# Shaping a minibinder against a GIY-YIG nuclease family protein

A tryptophan lies among the greasy loop residues of this site, with a short helical stretch to one side and charged side chains around the edge. The target is a GIY-YIG nuclease family protein from Psychrobacter, possibly a single domain of it, and the binder is a helical miniprotein of 90 residues.

Target: MANNDGYIYILTNKFVPNIYKIGYTKRNPIERAKEISRATGVAGEWKVSRDWPVTEAYQTEQYIFAEFKSYRLDKKGEMFDFQGKGVEYVIKKMDNLLLKKQQKLKDYIDKLNKEKIEVQNRN

Starting binder: MSEELREILREMFEAFIEYLETGDYEKLKERGKKLSEEEQRAFVIMMMELYEMAEEGLSPEELKQIYKEEGVENFAEKFEKLLKKLKEMQ

Predicted starting complex, target first:
């Protein structure tokens, strides 16, 4: 069965301070960071500073990219600069963003359940 | 941009393609040492963008074709813009 669960992750590289890679993976984020470091790490290493297990990882990533649109280094890329702020600032923004998404989903499901009950009562 | 830097960037792109084809990263690391520390930072970011293209399913041959069509000057121009942006963040 296709499983859309996975991890959102933030990668940091001491050699490239204050620029963060945000992405998703269905595998181990630490192993993902090692792959990326081999492919891109002329200098330094990309390390996982934080990951979050999420449902619908790809769609969650797209939601995050839309919310963080103004912080992208390049329109097509997955790297971000939060006006020079450190990774802990970004982690807090991400925590809040993911909690907000969860609450919106819960509210929507509650609304559908109330509508379903009302339809059943009519008949 | 100097002719020497253009040649280093071409060598770096070729080493990246070799890495995608073979898994051998050593040429990329060796050739990166020819760059200054600031140039290495800019190049790391460019490599991430190329890596993201490969993840979207572009083959090493397709990446070579994009490089040939864009030309070394366009690639070098992107590198210089990124280098300037990184210096401004310092």
């Amino acid at each position: 069965m296709a499983n859309n669960d996975g991890y959102i992750y933030i990668l940091t590289n001491k050699f490239v301070p204050n620029i963060y890679k945000i992405g998703y993976t269905k595998r181990n984020p630490i192993e993902r960071a090692k792959e990326i470091s081999r492919a891109t790490g002329v200098a330094g290493e990309w390390k996982v500073s934080r990951d979050w297990p999420v449902t619908e990882a790809y769609q969650t990533e797209q939601y995050i990219f839309a919310e963080f649109k103004s912080y992208r280094l390049d329109k097509k890329g997955e790297m971000f600069d939060f006006q020079g702020k450190g990774v802990e600032y970004v982690i807090k923004k991400m925590d809040n963003l993911l909690l907000k998404k969860q609450q919106k989903l819960k509210d929507y499901i509650d609304k559908l359940n109330k509508e379903k009950i009302e339809v059943q009562n009519r008949n | 941009m100097s002719e020497e830097l253009r040649e280093i960037l071409r060598e770096m792109f070729e080493a990246f393609i070799e890495y995608l084809e073979t898994g051998d990263y050593e040429k990329l690391k060796e050739r990166g040492k020819k760059l200054s520390e600031e140039e290495q930072r800019a190049f790391v970011i460019m490599m991430m963008e190329l890596y993201e293209m490969a993840e979207e399913g572009l083959s090493p041959e397709e990446l070579k074709q994009i490089y040939k069509e864009e030309g070394v000057e366009n690639f070098a121009e992107k590198f210089e813009k990124l280098l300037k942006k990184l210096k401004e963040m310092q």

All structures and outcomes here are computed predictions about the interface, and none is measured.

At the start, the binder's third helix makes most of the contacts. Its Val44 and Met48 rest on the target's Trp46, while its Glu52 and Glu55 pair with the target's Lys21 and Arg32. Each mutant is built from, and compared with, the best design so far, called the reference. Changes always refer to the binder.

## Q40I and R41Y

Early in helix 3, Gln40 lies against target Phe15, Val42 and Ala43, and Arg41 hydrogen-bonds to the backbone of that phenylalanine. With Q40I and R41Y, the predicted hold on the target loosens sharply, and the reference stays. No reliable binding mode emerges. Losing the backbone bond may matter, as may the bulk of the new side chains.

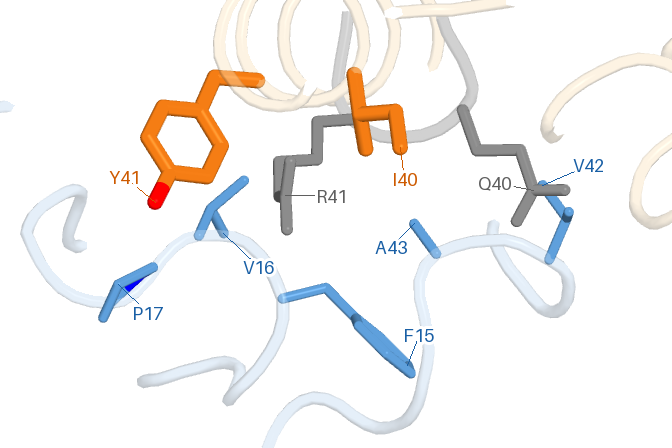
Q40I and R41Y near target Phe15, Val42 and Ala43, with old side chains gray, new ones orange and target residues blue. Each close-up shows one of several predicted models, with close polar atoms joined by dashes; the text goes by what most predictions agree on, which may be fewer bonds.

## L86F

Leu86, in helix 5, only grazes target Ile19. Through L86F, predicted affinity rises, and this mutant becomes the reference. The ring packs against target Val16 and Ile19, probably covering greasy surface that leucine could hardly reach. Nearby, the binder's Ile45 meets target Ile19 and its Lys85 pairs with target Asp81, while its Met89 leaves both.

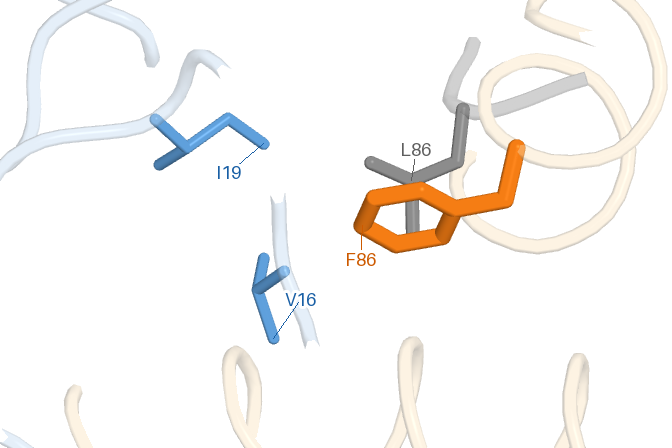
L86F beside target Val16 and Ile19.

## L35F, R41S, V44F and E55K

Leu35 is a loop residue without lasting target contact. Arg41 bonds to target Phe15, Val44 sits on target Val16, Ala43 and Trp46, and Glu55 pairs with target Arg32. This mutant is predicted to bind far more loosely and is dropped. Its placement is uncertain. A ring at 44 could crowd the interface and lysine at 55 could repel the arginine, but neither is tested alone.

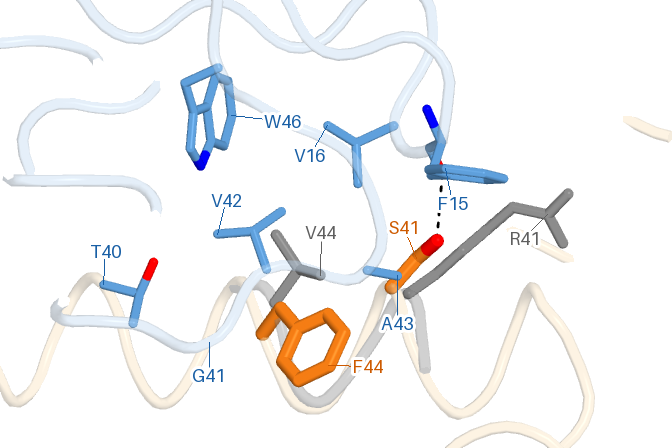
V44F and R41S near target Phe15, Val16 and Trp46.

## Y19G, E37I, E55A and F86Y

Tyr19, in helix 1, covers target Arg38 and Ala39. Glu37 touches target Phe15, Glu55 pairs with target Arg32, and Phe86 lies on target Val16 and Ile19. The computed verdict is detrimental, so the reference stands. Tyr86 keeps the ring's contacts, but Gly19 loses its partners, and Ile37 and Ala55 hardly reach theirs. Thinner coverage of the target is a plausible cause.

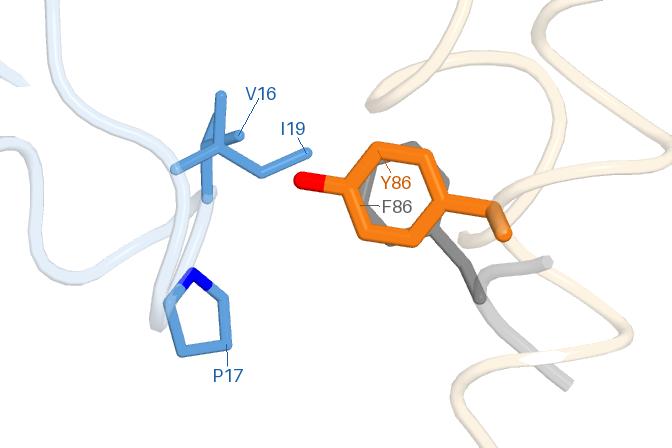
F86Y beside target Val16, Pro17 and Ile19.

## I45L

Ile45, in helix 3, packs against target Val16, Ile19 and Met79. With I45L, the modelled grip loosens, and isoleucine stays. Leucine keeps those partners and adds target Trp46, while the binder's Gln40 leaves target Val42. These contacts do not clearly explain the decline.

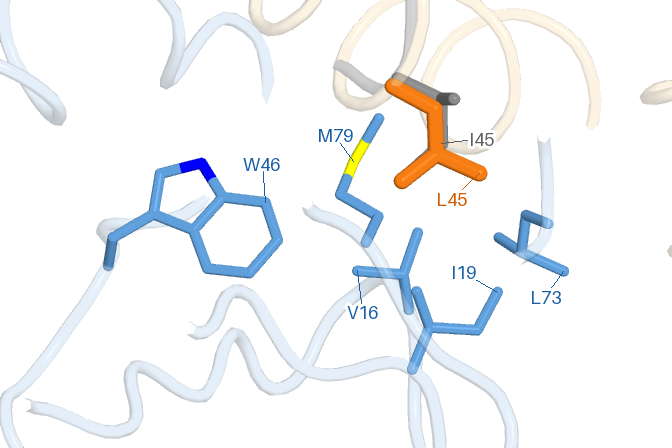
I45L among target Val16, Ile19, Trp46 and Met79.

## A42L, M48A and E52A

Ala42 has no regular partner, whereas Met48 reaches target Lys21, Ile36, Thr40, Trp46 and Met79. Glu52 pairs with target Lys21 and bonds to the backbone of target Glu78. Under these changes, predicted affinity falls steeply, and the reference is kept. No dependable complex forms in the prediction, probably because the alanines remove central packing and a salt bridge together.

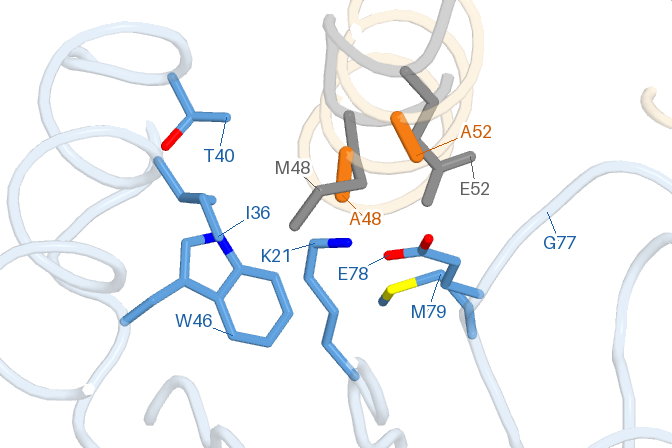
M48A and E52A facing target Lys21, Trp46 and Glu78.

## R6K and E56K

Neither Arg6, in helix 1, nor Glu56, in helix 3, holds a contact with the target. The mutant is expected to bind much like the reference and is not adopted. Lys6 remains unengaged, while Lys56 hydrogen-bonds to the backbone of target Lys76. Such a bond at the rim may gain little over bonding to water.

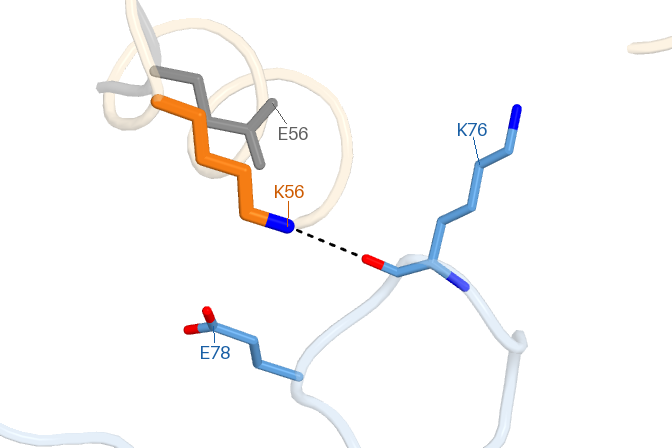
E56K near target Lys76 and Glu78.

## I45L and E56K

Ile45 again starts on target Val16, Ile19 and Met79, and Glu56 starts without a partner. The pair is computed to be detrimental and is set aside. Leu45 trades target Met79 for Trp46, Lys56 bonds to target Lys76, and the binder's Glu55 approaches the like charge of target Glu78. The result resembles I45L alone, suggesting that the lysine offers no rescue.

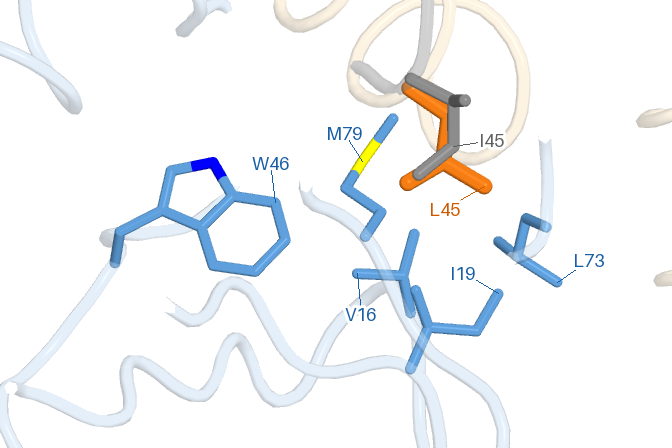
I45L near target Ile19, Trp46 and Met79.

## F43A, I45L and K64R

Phe43 only brushes target Val42, Ile45 occupies its greasy patch, and Lys64, in helix 4, is clear of the target. With these changes, the predicted hold tightens, and all three enter the reference. Leu45 touches target Ile19 and Met79, Ala43 and Arg64 add no contacts, and the binder's Val44 gains target Val42. Removing the ring may let helix 3 settle differently. Since I45L alone was unfavorable, its value appears to depend on its surroundings, or its companions outweigh it.

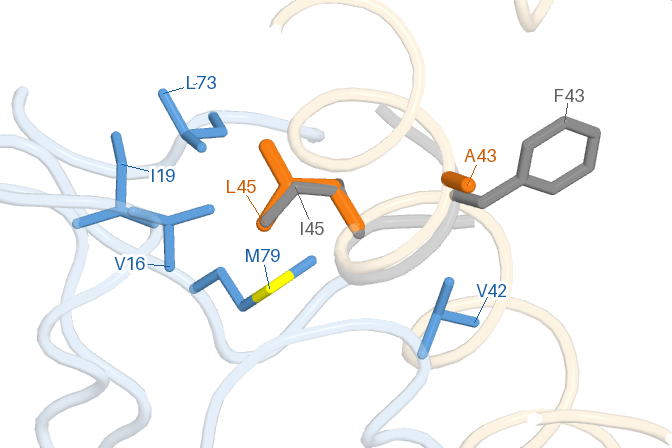
F43A and I45L near target Ile19, Val42 and Met79.

## E56K

Glu56 still has no partner in the new reference. When E56K is made alone, predicted affinity holds steady, and the reference is unchanged. The bond to the backbone of target Lys76 returns, but the binder's Glu55 again nears target Glu78. An added hydrogen bond need not improve an interface.

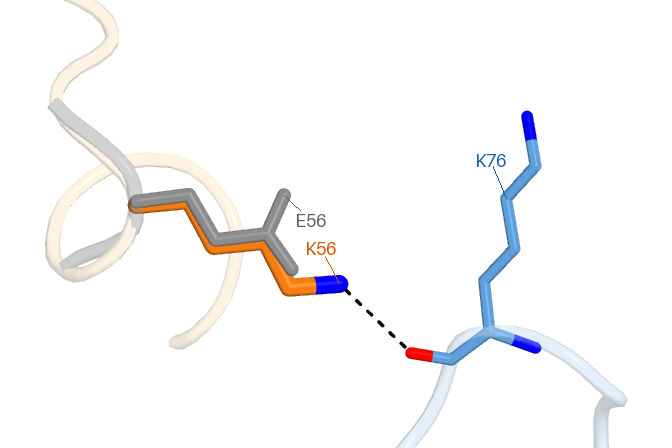
E56K beside target Lys76.

## E55Q, E56K, L58A and F79Y

Glu55 pairs with target Arg32 but also lies near target Glu35. Glu56, the loop residue Leu58 and Phe79 in helix 5 make no lasting target contacts. This mutant is predicted to bind more tightly and becomes the reference.

Gln55 gives up both the salt bridge and the repulsion, Lys56 bonds to target Lys76, and Ala58 stays clear. Tyr79 packs on target Leu73, and the binder's Lys78 and Leu82 gain target Asp74 and Ile19, respectively. Closer engagement of helix 5 may contribute, though no single change can be credited.

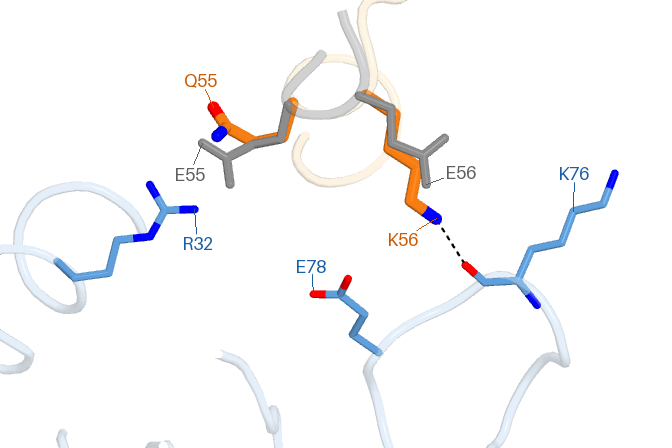
E55Q and E56K near target Arg32, Lys76 and Glu78.

## A43K, E52L and K78R

Ala43 skims target Val42, Glu52 pairs with target Lys21 and bonds to target Glu78, and Lys78 pairs with target Asp74. The computed effect is strongly detrimental, and the mutant is discarded. Lys43 and Leu52 pack on target Val42 and Glu78, respectively, but both salt bridges vanish. The binder shifts, and its Arg41 loses the bond to target Phe15. The charge pairs probably help to position it.

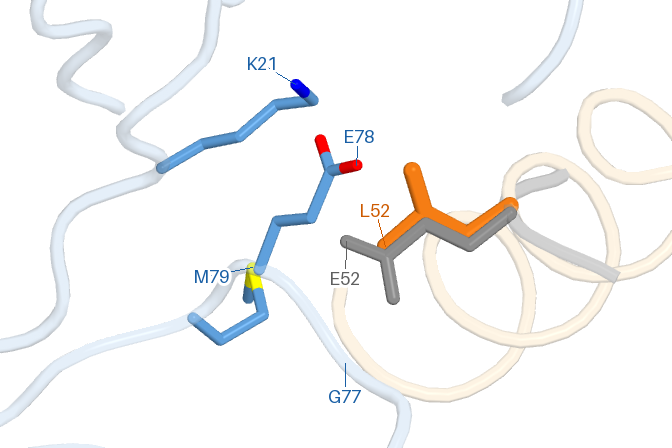
E52L near target Lys21 and Glu78.

## Y19F, V44P and M48R

Tyr19 rests on target Ala39, while Val44 and Met48 flank target Trp46 and touch target Val16 and Lys21, respectively. With these changes, the predicted hold loosens greatly, and the reference remains. No trustworthy placement is found. Proline probably disturbs helix 3, and arginine would bring a positive charge into a greasy spot beside a lysine.

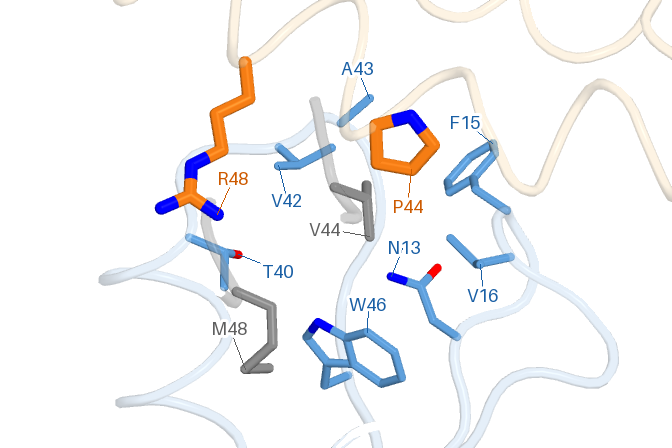
V44P and M48R near target Val16, Thr40 and Trp46.

## A43E and E52D

Ala43 is marginal to target Val42, and Glu52 pairs with target Lys21 while pressing against target Gly77 and Glu78. Through these changes, predicted affinity rises, and both are carried forward.

Glu43 remains marginal. The shorter Asp52 keeps the salt bridge and stops packing on the target's loop, though it remains near that loop's Glu78. The binder's Tyr19, Leu28 and Arg31 gain target Arg38, Ala39 and Val42, respectively, while its Lys56 loses its backbone bond. A small reseating that brings helices 1 and 2 closer may explain the gain.

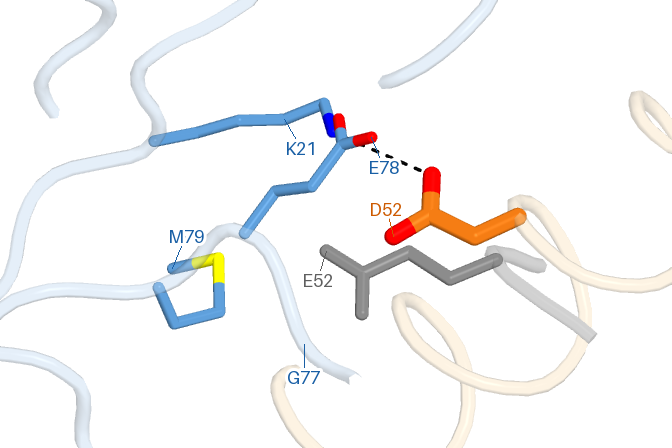
E52D between target Lys21 and Glu78.

## G32F

Gly32, in helix 2, lies just within reach of target Val42. The G32F mutant is predicted to bind far more weakly and is not kept. It has no credible bound arrangement. There is probably no room for a ring here, whether against the target or within the binder.

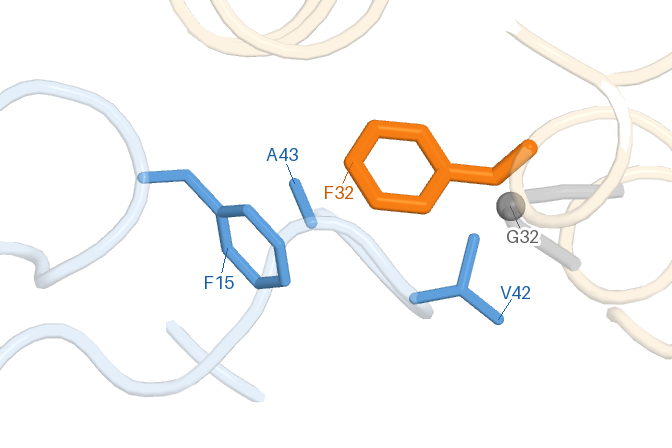
G32F near target Phe15, Val42 and Ala43.

## V44L, L45I, M48A and V72T

Val44, Leu45 and Met48 together cover the greasy surface around target Val16, Trp46 and Met79, while Val72, in helix 5, has no target partner. The computed verdict is heavily detrimental, and the reference stands. Leu44 and Ile45 pick up contacts, but Ala48 scarcely reaches target Thr40 and Met79, and the binder's Leu28 and Arg31 lose packing. A gap left by methionine is a likely contributor.

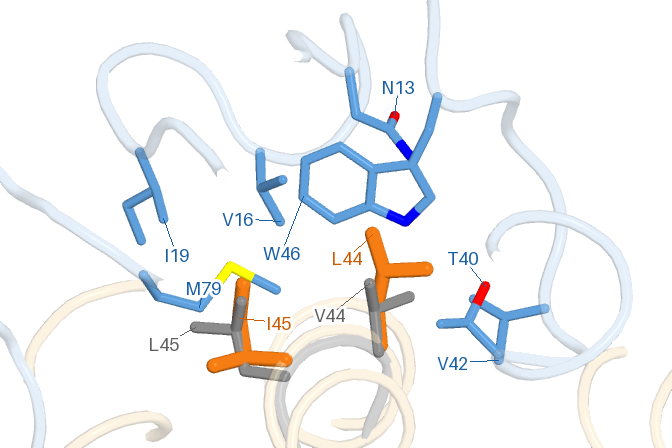
V44L and L45I around target Val16, Trp46 and Met79.

## L28E and M89Q

Leu28, in helix 2, lies on target Ala39 and Gly41, and Met89 grazes target Pro17. With both changed, the modelled hold slackens severely, and the mutant is dropped. The complex cannot be placed with confidence. Burying a carboxylate against such small, uncharged residues would probably be costly.

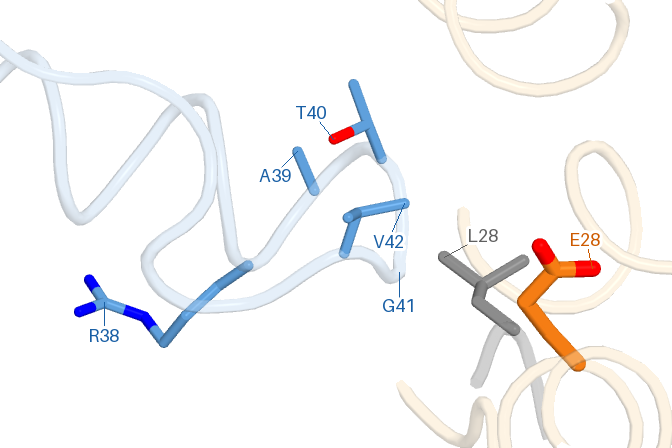
L28E near target Ala39, Thr40 and Gly41.

## E49N, K78H and K85N

Glu49 sits near the like charge of target Asp74, while Lys78 and Lys85 pair with target Asp74 and Asp81, respectively. Under these changes, predicted affinity drops steeply, leaving the reference in place. No convincing complex is obtained. Any relief at 49 is probably outweighed by removing both lysines from helix 5.

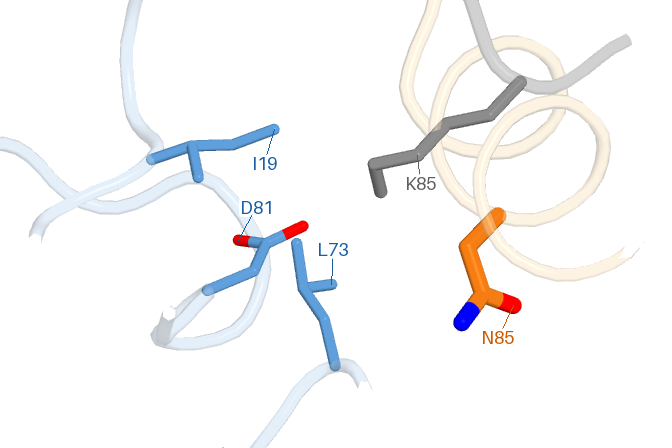
K85N near target Ile19, Leu73 and Asp81, with the mutant laid onto the earlier design's pose.

## F16Y and L28Y

Phe16, in helix 1, brushes target Ala39, and Leu28 packs on target Ala39 and Gly41. This mutant is expected to bind much more loosely and is not adopted. Tyr16 stays peripheral, and Tyr28 bonds to the backbone of target Thr40. However, the binder's Arg31, Val44 and Leu45 each lose some packing, suggesting that the added bulk disturbs the wider fit.

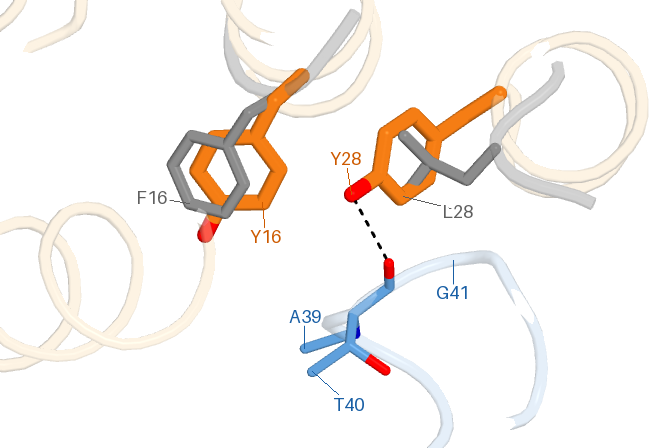
F16Y and L28Y near target Ala39, Thr40 and Gly41, with the old binder laid onto the new pose.

## The resulting design

The best design is the reference established by A43E and E52D. It differs from the start by F43E, I45L, E52D, E55Q, E56K, L58A, K64R, F79Y and L86F. It is predicted to bind far better than the starting binder, and its interface is modelled with confidence.

Final binder: MSEELREILREMFEAFIEYLETGDYEKLKERGKKLSEEEQRAEVLMMMELYDMAQKGASPEELRQIYKEEGVENFAEKYEKLLKKFKEMQ

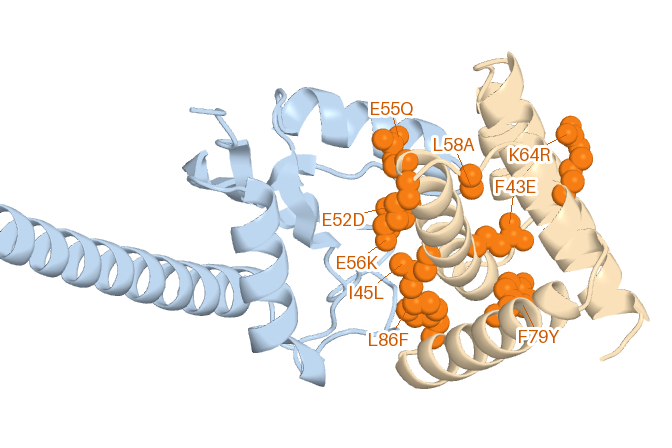
The final complex, with the target pale blue, the binder pale orange and side chains that differ from the start as orange spheres.

## What this target wants

The predictions favor a hydrophobic center on binder helix 3: a compact valine at 44, an aliphatic residue at 45 and a long, flexible methionine at 48, covering target Val16, Ile19, Trp46 and Met79. Phenylalanine at binder position 86 extends this patch and is the only gain shown by a single change. On the other flank, the binder's Tyr19, Leu28 and Tyr51 lie against the target's helical stretch around Ala39.

Around this center, the favored design has arginine at 41 for the backbone of target Phe15, an acid at 52 for target Lys21, and lysines at 78 and 85 for target Asp74 and Asp81. The salt bridge to target Arg32 appears dispensable, and lysine at binder position 56 adds little alone.

The predictions argue most directly against a bulky ring at binder position 32. They also disfavor mutants that enlarge or kink position 44, shorten or charge 48, remove the acid at 52, or put a charge or ring at 28, although those changes were tested only in combination.